Nanobody variants against a DUF7793 domain-containing protein

The site on this DUF7793 domain-containing protein from Flavobacterium poses a problem of mixed chemistry. Its N-terminal strands, an adjoining loop and a helix place hydrophobic side chains among acidic and neutral polar ones, so a binder must cover nonpolar surface while leaving polar groups either solvated or paired.

Target sequence: MIMIENDNYKLWIDNGLLFSVFKKPTNMTLEDAKSAIELRHSISNNQRQYWCMDLRNLKDTSDEAKKYIDENGEEFLHACAMIVNSHLMKFMVKGFNRMKNRKIPIEIFSSETDAVNWLNKMKERKD

Starting nanobody sequence: QVQLQESGGGLVQPGGSLRLSCAASGFTFRNYYMSWVRQAPGEGREWVSGITASGRTTDYADSVKGRFTIARDNVKNTLYLLMDSLKSDDTAVYYCAKSIRLYGDEPIIKYLSWGQGTQVTVSS

Folding the sequences together gives this model.
């Protein structure tokens, strides 16, 4: 298992999937978004990943951070599964059409098990 | 845009002490593992010490363990290396490095950005 960790954020690779989690309640600034993307690119080692992204501790994202993520957040990815709580799920469903216009498949889940199952199916389809 | 500026190097006698500082800007200092790396004349770069983003865990090369202390101030965005009991073998250019520490069976450090270095000379 390969892992990167700071105070707020953890990334690791396990069984061919990339995982990330916010370790504590986070209001994401532009600088945090830059760091998170740089850390993800570093652990990816220039290889595209199937990413299980746990957003349940993400409370808010600044407009500048959203723009940076939109412009820089899809490099080195095959697919992304987002895990959200019930509150964030309602918000993400309303914005889902913007995510469907991405170059990679993105799907939203309320559990890690469902996210992992979906990512494993996406991997099998590429093989 | 990433800037790492080392200072505090100089000429000291064996057994002496120095305190190195590295002022960081252009990135979110508190989110990164930070390293000190040294390079003696004609040698490759040798990792000396590292510290986790929070400052809670410190790591040292065997050659400096017990003599050097790494610290960071995440408010002032500054990395430190306190060097005690200096030996002639410690003579090198010391670099501050923005790093990624990969944990696993064999820990690996990736270096993302480097400072210009500060010369430490221990004269015998």
């Amino acid at each position: 298992m390969i892992m990167i960790e700071n105070d707020n954020y953890k990334l690791w690779i396990d069984n061919g999937l990339l995982f990330s989690v916010f370790k504590k309640p986070t209001n994401m600034t532009l600088e945090d978004a830059k760091s998170a993307i740089e850390l993800r690119h570093s652990i990816s080692n220039n290889q595209r990943q199937y990413w299980c992204m746990d957003l349940r501790n993400l409370k808010d994202t600044s407009d500048e951070a959203k723009k940076y993520i939109d412009e820089n957040g899809e490099e080195f990815l095959h697919a992304c599964a987002m895990i959200v709580n019930s509150h964030l799920m309602k918000f993400m469903v309303k914005g889902f059409n913007r995510m469907k216009n991405r170059k990679i498949p993105i799907e939203i889940f309320s559990s890690e098990t469902d996210a992992v199952n979906w990512l494993n199916k996406m991997k099998e389809r590429k093989d | 845009q990433v800037q790492l500026q080392e200072s505090g190097g100089g000429l000291v006698q064996p057994g002496g002490s120095l305190r190195l500082s590295c002022a960081a800007s252009g990135f979110t200092f508190r989110n990164y593992y930070m390293s000190w790396v040294r390079q003696a004349p004609g040698e490759g770069r040798e990792w000396v010490s590292g510290i986790t983003a929070s400052g809670r865990t410190t790591d040292y090369a065997d050659s400096v363990k017990g003599r050097f202390t790494i610290a960071r101030d995440n408010v002032k965005n500054t990395l430190y290396l306190l060097m005690d009991s200096l030996k002639s073998d410690d003579t090198a250019v010391y670099y501050c490095a923005k790093s990624i520490r990969l944990y696993g069976d064999e820990p690996i450090i990736k270096y993302l950005s480097w400072g210009q270095g500060t010369q430490v000379t221990v004269s015998s």

All structures and outcomes are computed rather than measured, with each effect inferred by comparing predicted interfaces. Each mutant is made from and compared with the template, the best design so far. Numbering is sequential along each chain and follows no antibody scheme.

(1) With K98->E, I100->Y and L112->D in CDR3, computed binding goes down sharply. In the template, K98 forms a salt bridge with target E38, L112 rests against the same glutamate, and I100 lies against target I4, L39 and S42. The mutant cannot be placed reliably, so its contacts are unknown. Acids near E38 and a bulky ring at position 100 could each be responsible.

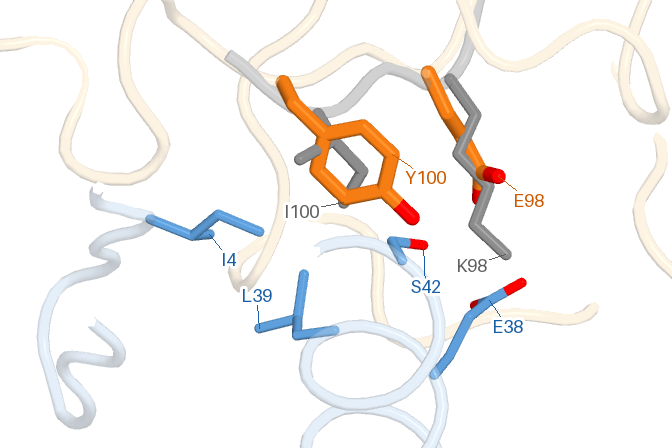
I100->Y and K98->E are laid onto the template's pose, with old side chains gray, new ones orange, and target I4, E38, L39 and S42 blue. Only one of the repeated predictions is pictured each time, with dashes for its possible hydrogen bonds; a bond that most other predictions lack is treated as absent in the text.

(2) R101->K in CDR3 raises computed binding and is carried forward. Both side chains only graze target M3 and I4, while binder T28 loses its hydrogen bond to target E31. These contacts do not explain the gain.

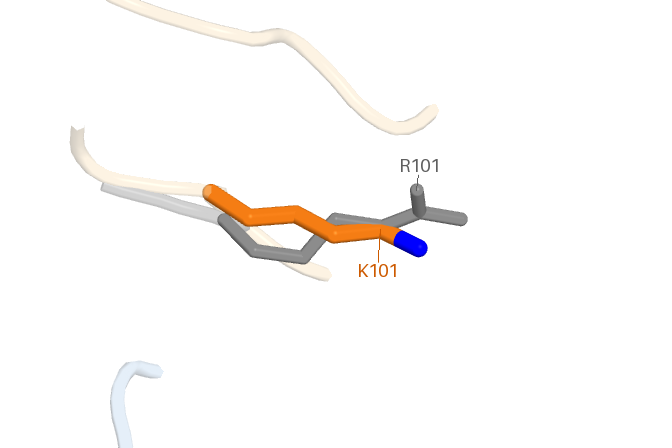
R101->K is shown with no target residue near enough to draw.

(3) After A53->S in CDR2, computed binding goes up, and this mutant becomes the template. Alanine sits against target N6, whereas serine only brushes N6 and D7; elsewhere, binder T28 settles against target E31. A small hydroxyl may suit this polar loop, although it makes no evident hydrogen bond.

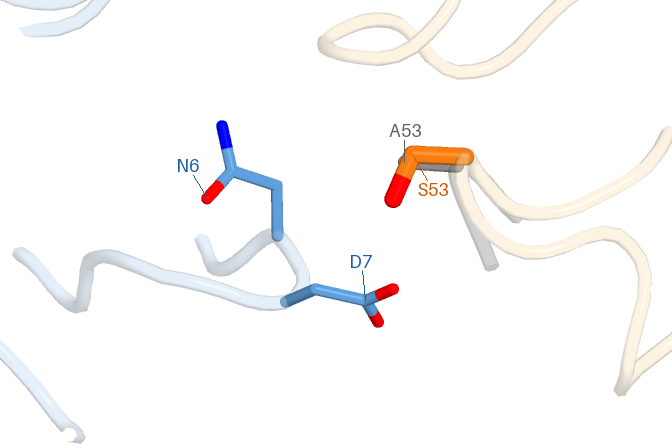
A53->S is shown beside target N6 and D7.

(4) Y103->F in CDR3 lowers computed binding, so tyrosine stays. Either residue lies against target M3 and shares a main-chain hydrogen bond with it, leaving the cost of removing the hydroxyl unexplained.

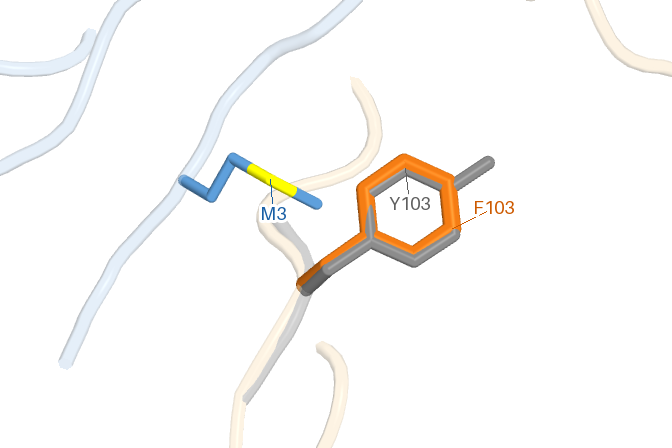
Y103->F appears with target M3.

(5) K110->S in CDR3 sends computed binding far down. Lysine donates a hydrogen bond to the backbone of target S42, whereas serine holds no lasting contact, probably because it is too short to reach. The template keeps lysine.

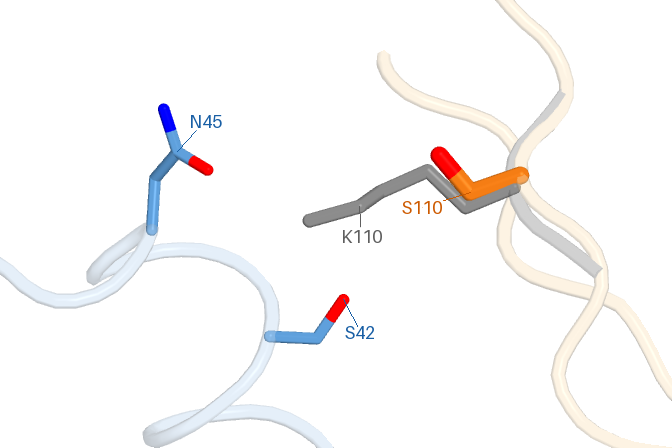
K110->S is drawn with target S42 and N45.

(6) With L102->I in CDR3, computed binding rises, and the mutation is kept. Both isomers contact target I2 and I4. Binder K110 gains a hydrogen bond to target N45, and binder T28 trades its packing against target E31 for a hydrogen bond to that residue's backbone. Beta-branched residues favor extended conformations, which may help the loop lie along the target strand.

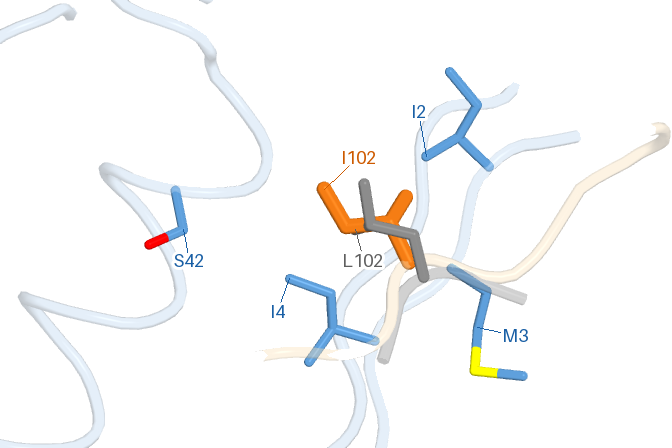
L102->I is shown among target I2, M3, I4 and S42.

(7) I100->V moves computed binding up and enters the template. Valine, one carbon smaller, preserves the contacts with target I4, L39 and S42, and binder Y32 now also reaches L39. The smaller side chain may let its neighbors approach the helix more closely.

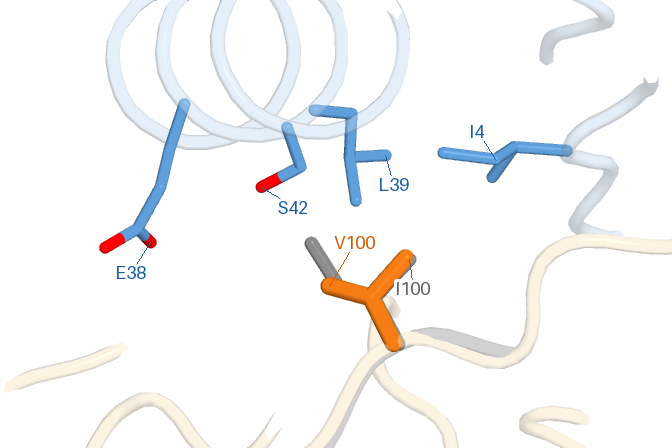
I100->V appears with target I4, E38, L39 and S42.

(8) For G104->V in CDR3, computed binding falls steeply, and glycine is retained. Glycine only skims target M1 and I2. Valine presses against I2, but binder I102 loses its own contact there, suggesting that the added bulk displaces a useful neighbor. The loop may also need glycine's backbone freedom.

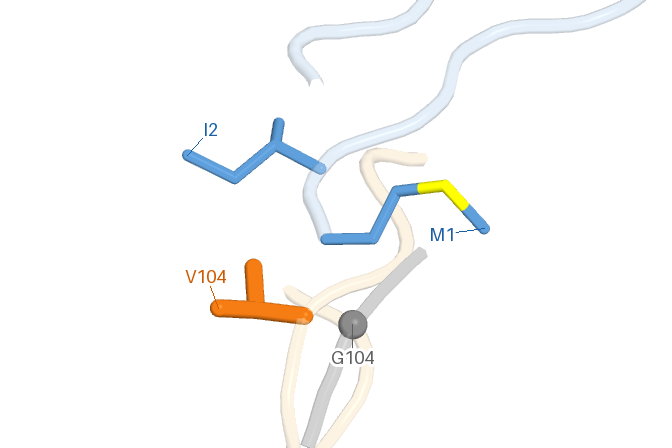
G104->V is drawn beside target M1 and I2.

(9) Together, S53->Y, I102->L and K110->V drive computed binding far down, and none is kept. Tyrosine spreads over target E5, N6 and D7 and hydrogen-bonds to K23. Residue 102 exchanges target I2 for I43 while retaining I4, and valine gives up lysine's bonds to target S42 and N45. Binder R30, N31 and Y32 also lose their respective links to target D32, N6 and L39. The interface may shift as a whole, but no single mutation can be blamed.

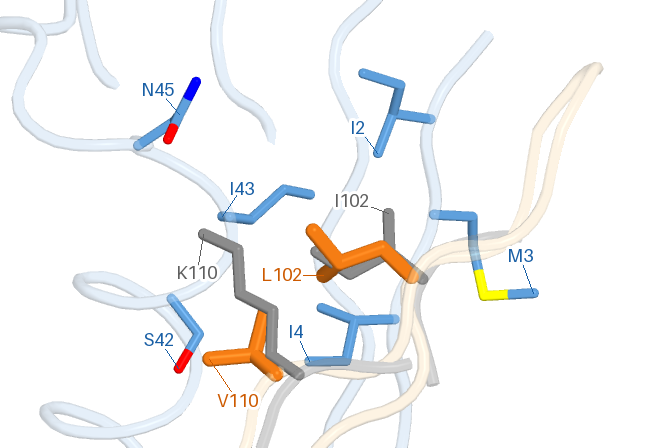
I102->L and K110->V are shown with target I2, M3, I4, S42, I43 and N45.

(10) K110->T takes computed binding down, leaving the template unchanged. The hydrogen bonds to target N45 and the S42 backbone disappear, and threonine finds no stable partner. Like serine, it presumably lacks the reach.

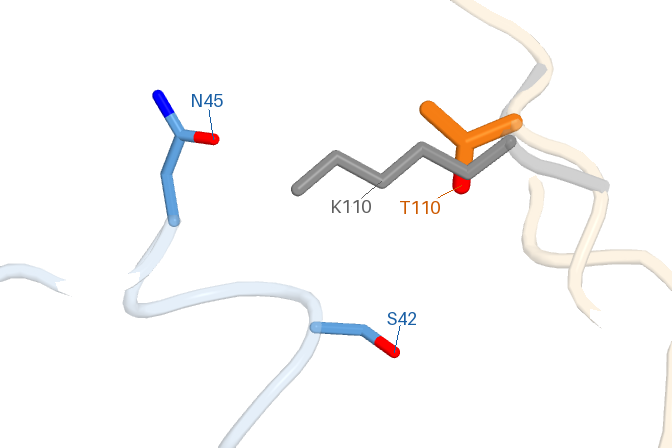
K110->T appears beside target S42 and N45.

(11) R56->D in CDR2 leaves computed binding about level, and arginine stays. The salt bridge with target D7 is lost without replacement. That bridge apparently contributes little, perhaps because water competes well for both charges.

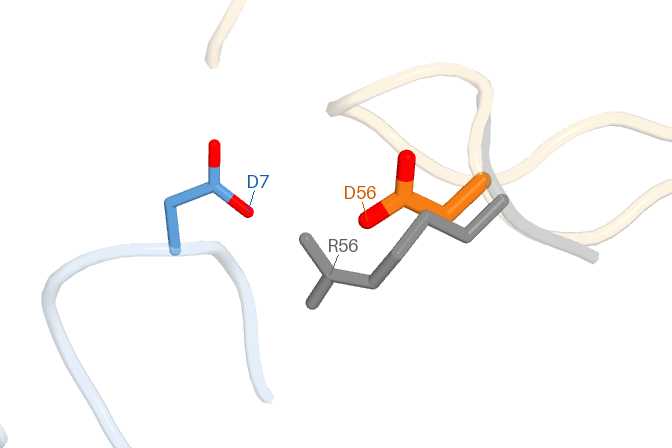
R56->D is drawn with target D7.

(12) With T28->I, R30->G and N31->D in CDR1, computed binding goes up, and all three join the template. Threonine makes only glancing contact with target E31 and S35, whereas isoleucine rests against E31 and D32. Glycine surrenders arginine's salt bridge with target D32. Aspartate keeps the backbone hydrogen bond to target N6 and the bonding and packing with S35, and adds a hydrogen bond to N8, despite the nearby negative charge of target D32. The new contacts may outweigh these costs, but this mutant cannot apportion the credit.

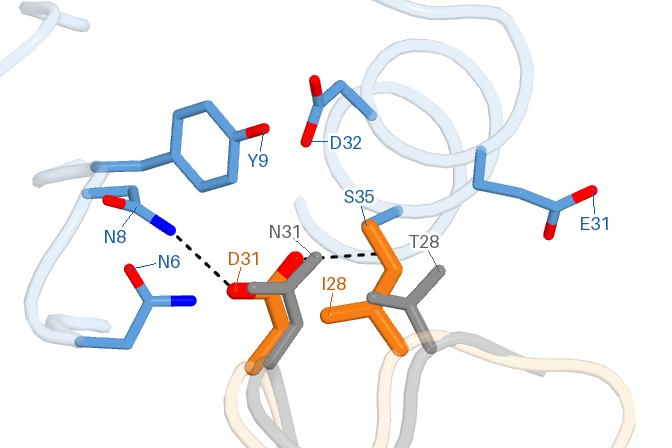
N31->D and T28->I are shown with target N6, N8, Y9, E31, D32 and S35.

(13) After Y103->L, computed binding is essentially unchanged, and tyrosine remains. Leucine preserves both the main-chain hydrogen bond and the packing with target M3. An aromatic ring thus seems unnecessary, though the contacts do not reveal why leucine is tolerated better than phenylalanine.

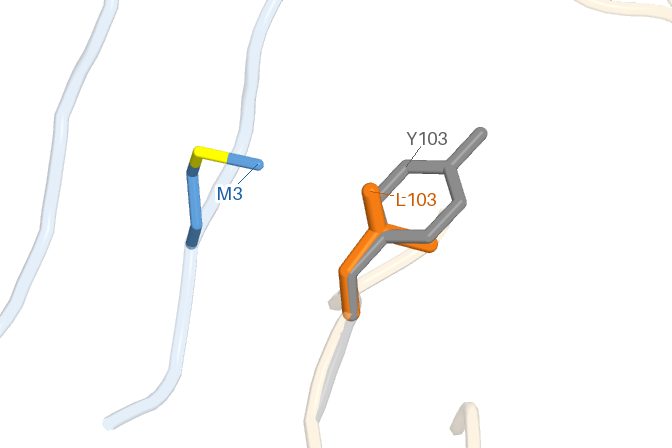
Y103->L appears next to target M3.

(14) Combining D31->S, Y103->V and K110->Y lowers computed binding greatly, so the template stands. Serine retains only the backbone bond to target N6, losing N8 and S35. Valine keeps the main-chain bond to target M3 without the packing. Tyrosine still bonds to target N45 but merely leans on S42, and binder Y32 loses target L39. Any of these losses could contribute.

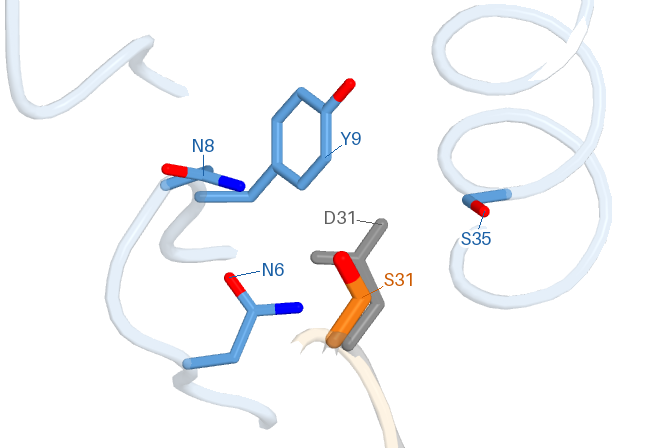
D31->S is drawn with target N6, N8, Y9 and S35.

(15) With D31->N, computed binding holds roughly steady, and aspartate is retained. Asparagine keeps the hydrogen bonds to target N6, N8 and S35 and removes the like-charge pairing with target D32, but no longer nestles against S35; binder V100 also loses target L39. Charge here seems secondary, which suggests that the gain in mutant 12 owes more to position 28, position 30 or both.

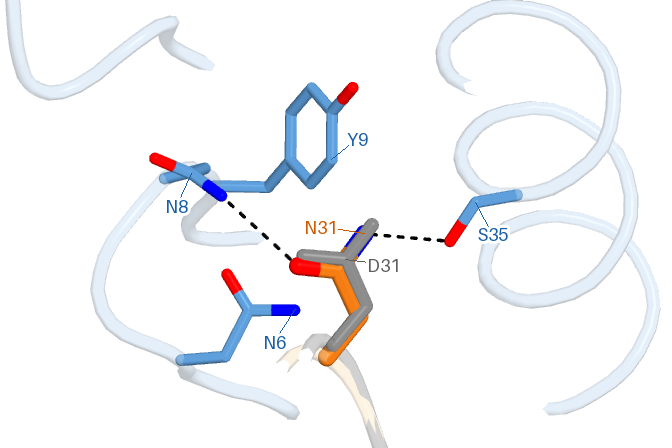
D31->N is shown beside target N6, N8, Y9 and S35.

(16) V100->L brings computed binding down sharply and is not adopted. Leucine contacts target I4 and L39 but loses S42. Binder I102 parts from target I4 and binder Y32 from L39, while binder D31 gains packing against target N6 but loses its bond to N8. Since the equally large isoleucine keeps the S42 contact, branching probably matters as well as size.

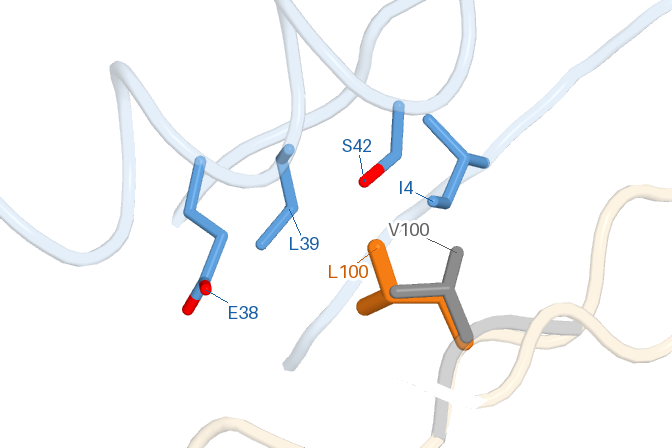
V100->L appears among target I4, E38, L39 and S42.

(17) For D31->L, computed binding drops a long way, and aspartate stays. The backbone bond to target N6 survives, but the interactions with N8 and S35 vanish. Binder I28, Y32 and R56 also lose their respective contacts with target D32, L39 and D7. A hydrocarbon side chain probably leaves these polar partners unsatisfied and disturbs its neighbors.

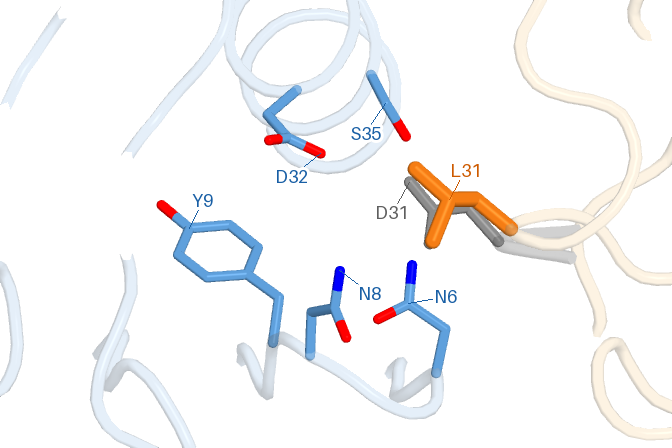
D31->L is drawn with target N6, N8, Y9, D32 and S35.

The best design overall is mutant 12, whose computed binding is far above that of the starting nanobody. It carries T28->I, R30->G, N31->D, A53->S, I100->V, R101->K and L102->I, and its interface is predicted with confidence.

Final sequence: QVQLQESGGGLVQPGGSLRLSCAASGFIFGDYYMSWVRQAPGEGREWVSGITSSGRTTDYADSVKGRFTIARDNVKNTLYLLMDSLKSDDTAVYYCAKSVKIYGDEPIIKYLSWGQGTQVTVSS

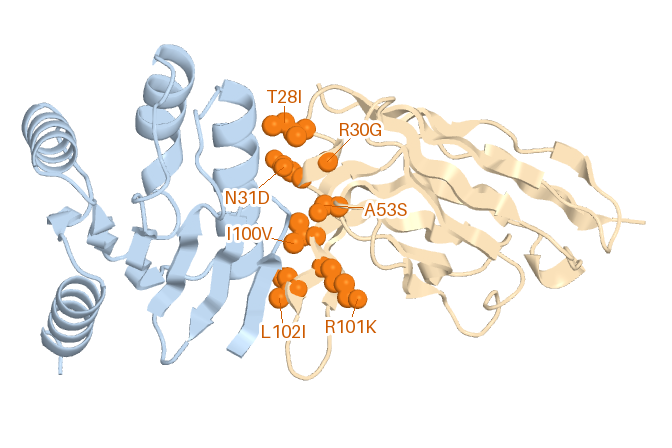
The whole final complex shows the target in pale blue and the binder in pale orange, with side chains that differ from the start as orange spheres.

The predictions favor a binder with beta-branched hydrophobic residues in CDR3: valine at 100 against target I4, L39 and S42, and isoleucine at 102 against target I2 and I4. Beside them, tyrosine or leucine at 103 pairs with the backbone of target M3, and glycine is preferred to valine at 104. The favored polar anchors are lysine at 110, reaching target N45 and the S42 backbone, and aspartate or asparagine at 31, bonding to target N8 and S35. Binder Y32, K98 and L112 surround target E38, although none is varied alone.

Elsewhere, the predictions prefer serine at 53, lysine at 101, and isoleucine at 28 together with glycine at 30, while the salt bridge from position 56 appears dispensable. They disfavor leucine at 31 or 100, phenylalanine at 103, short side chains at 110, and the combination of acids facing target E38 with tyrosine at 100.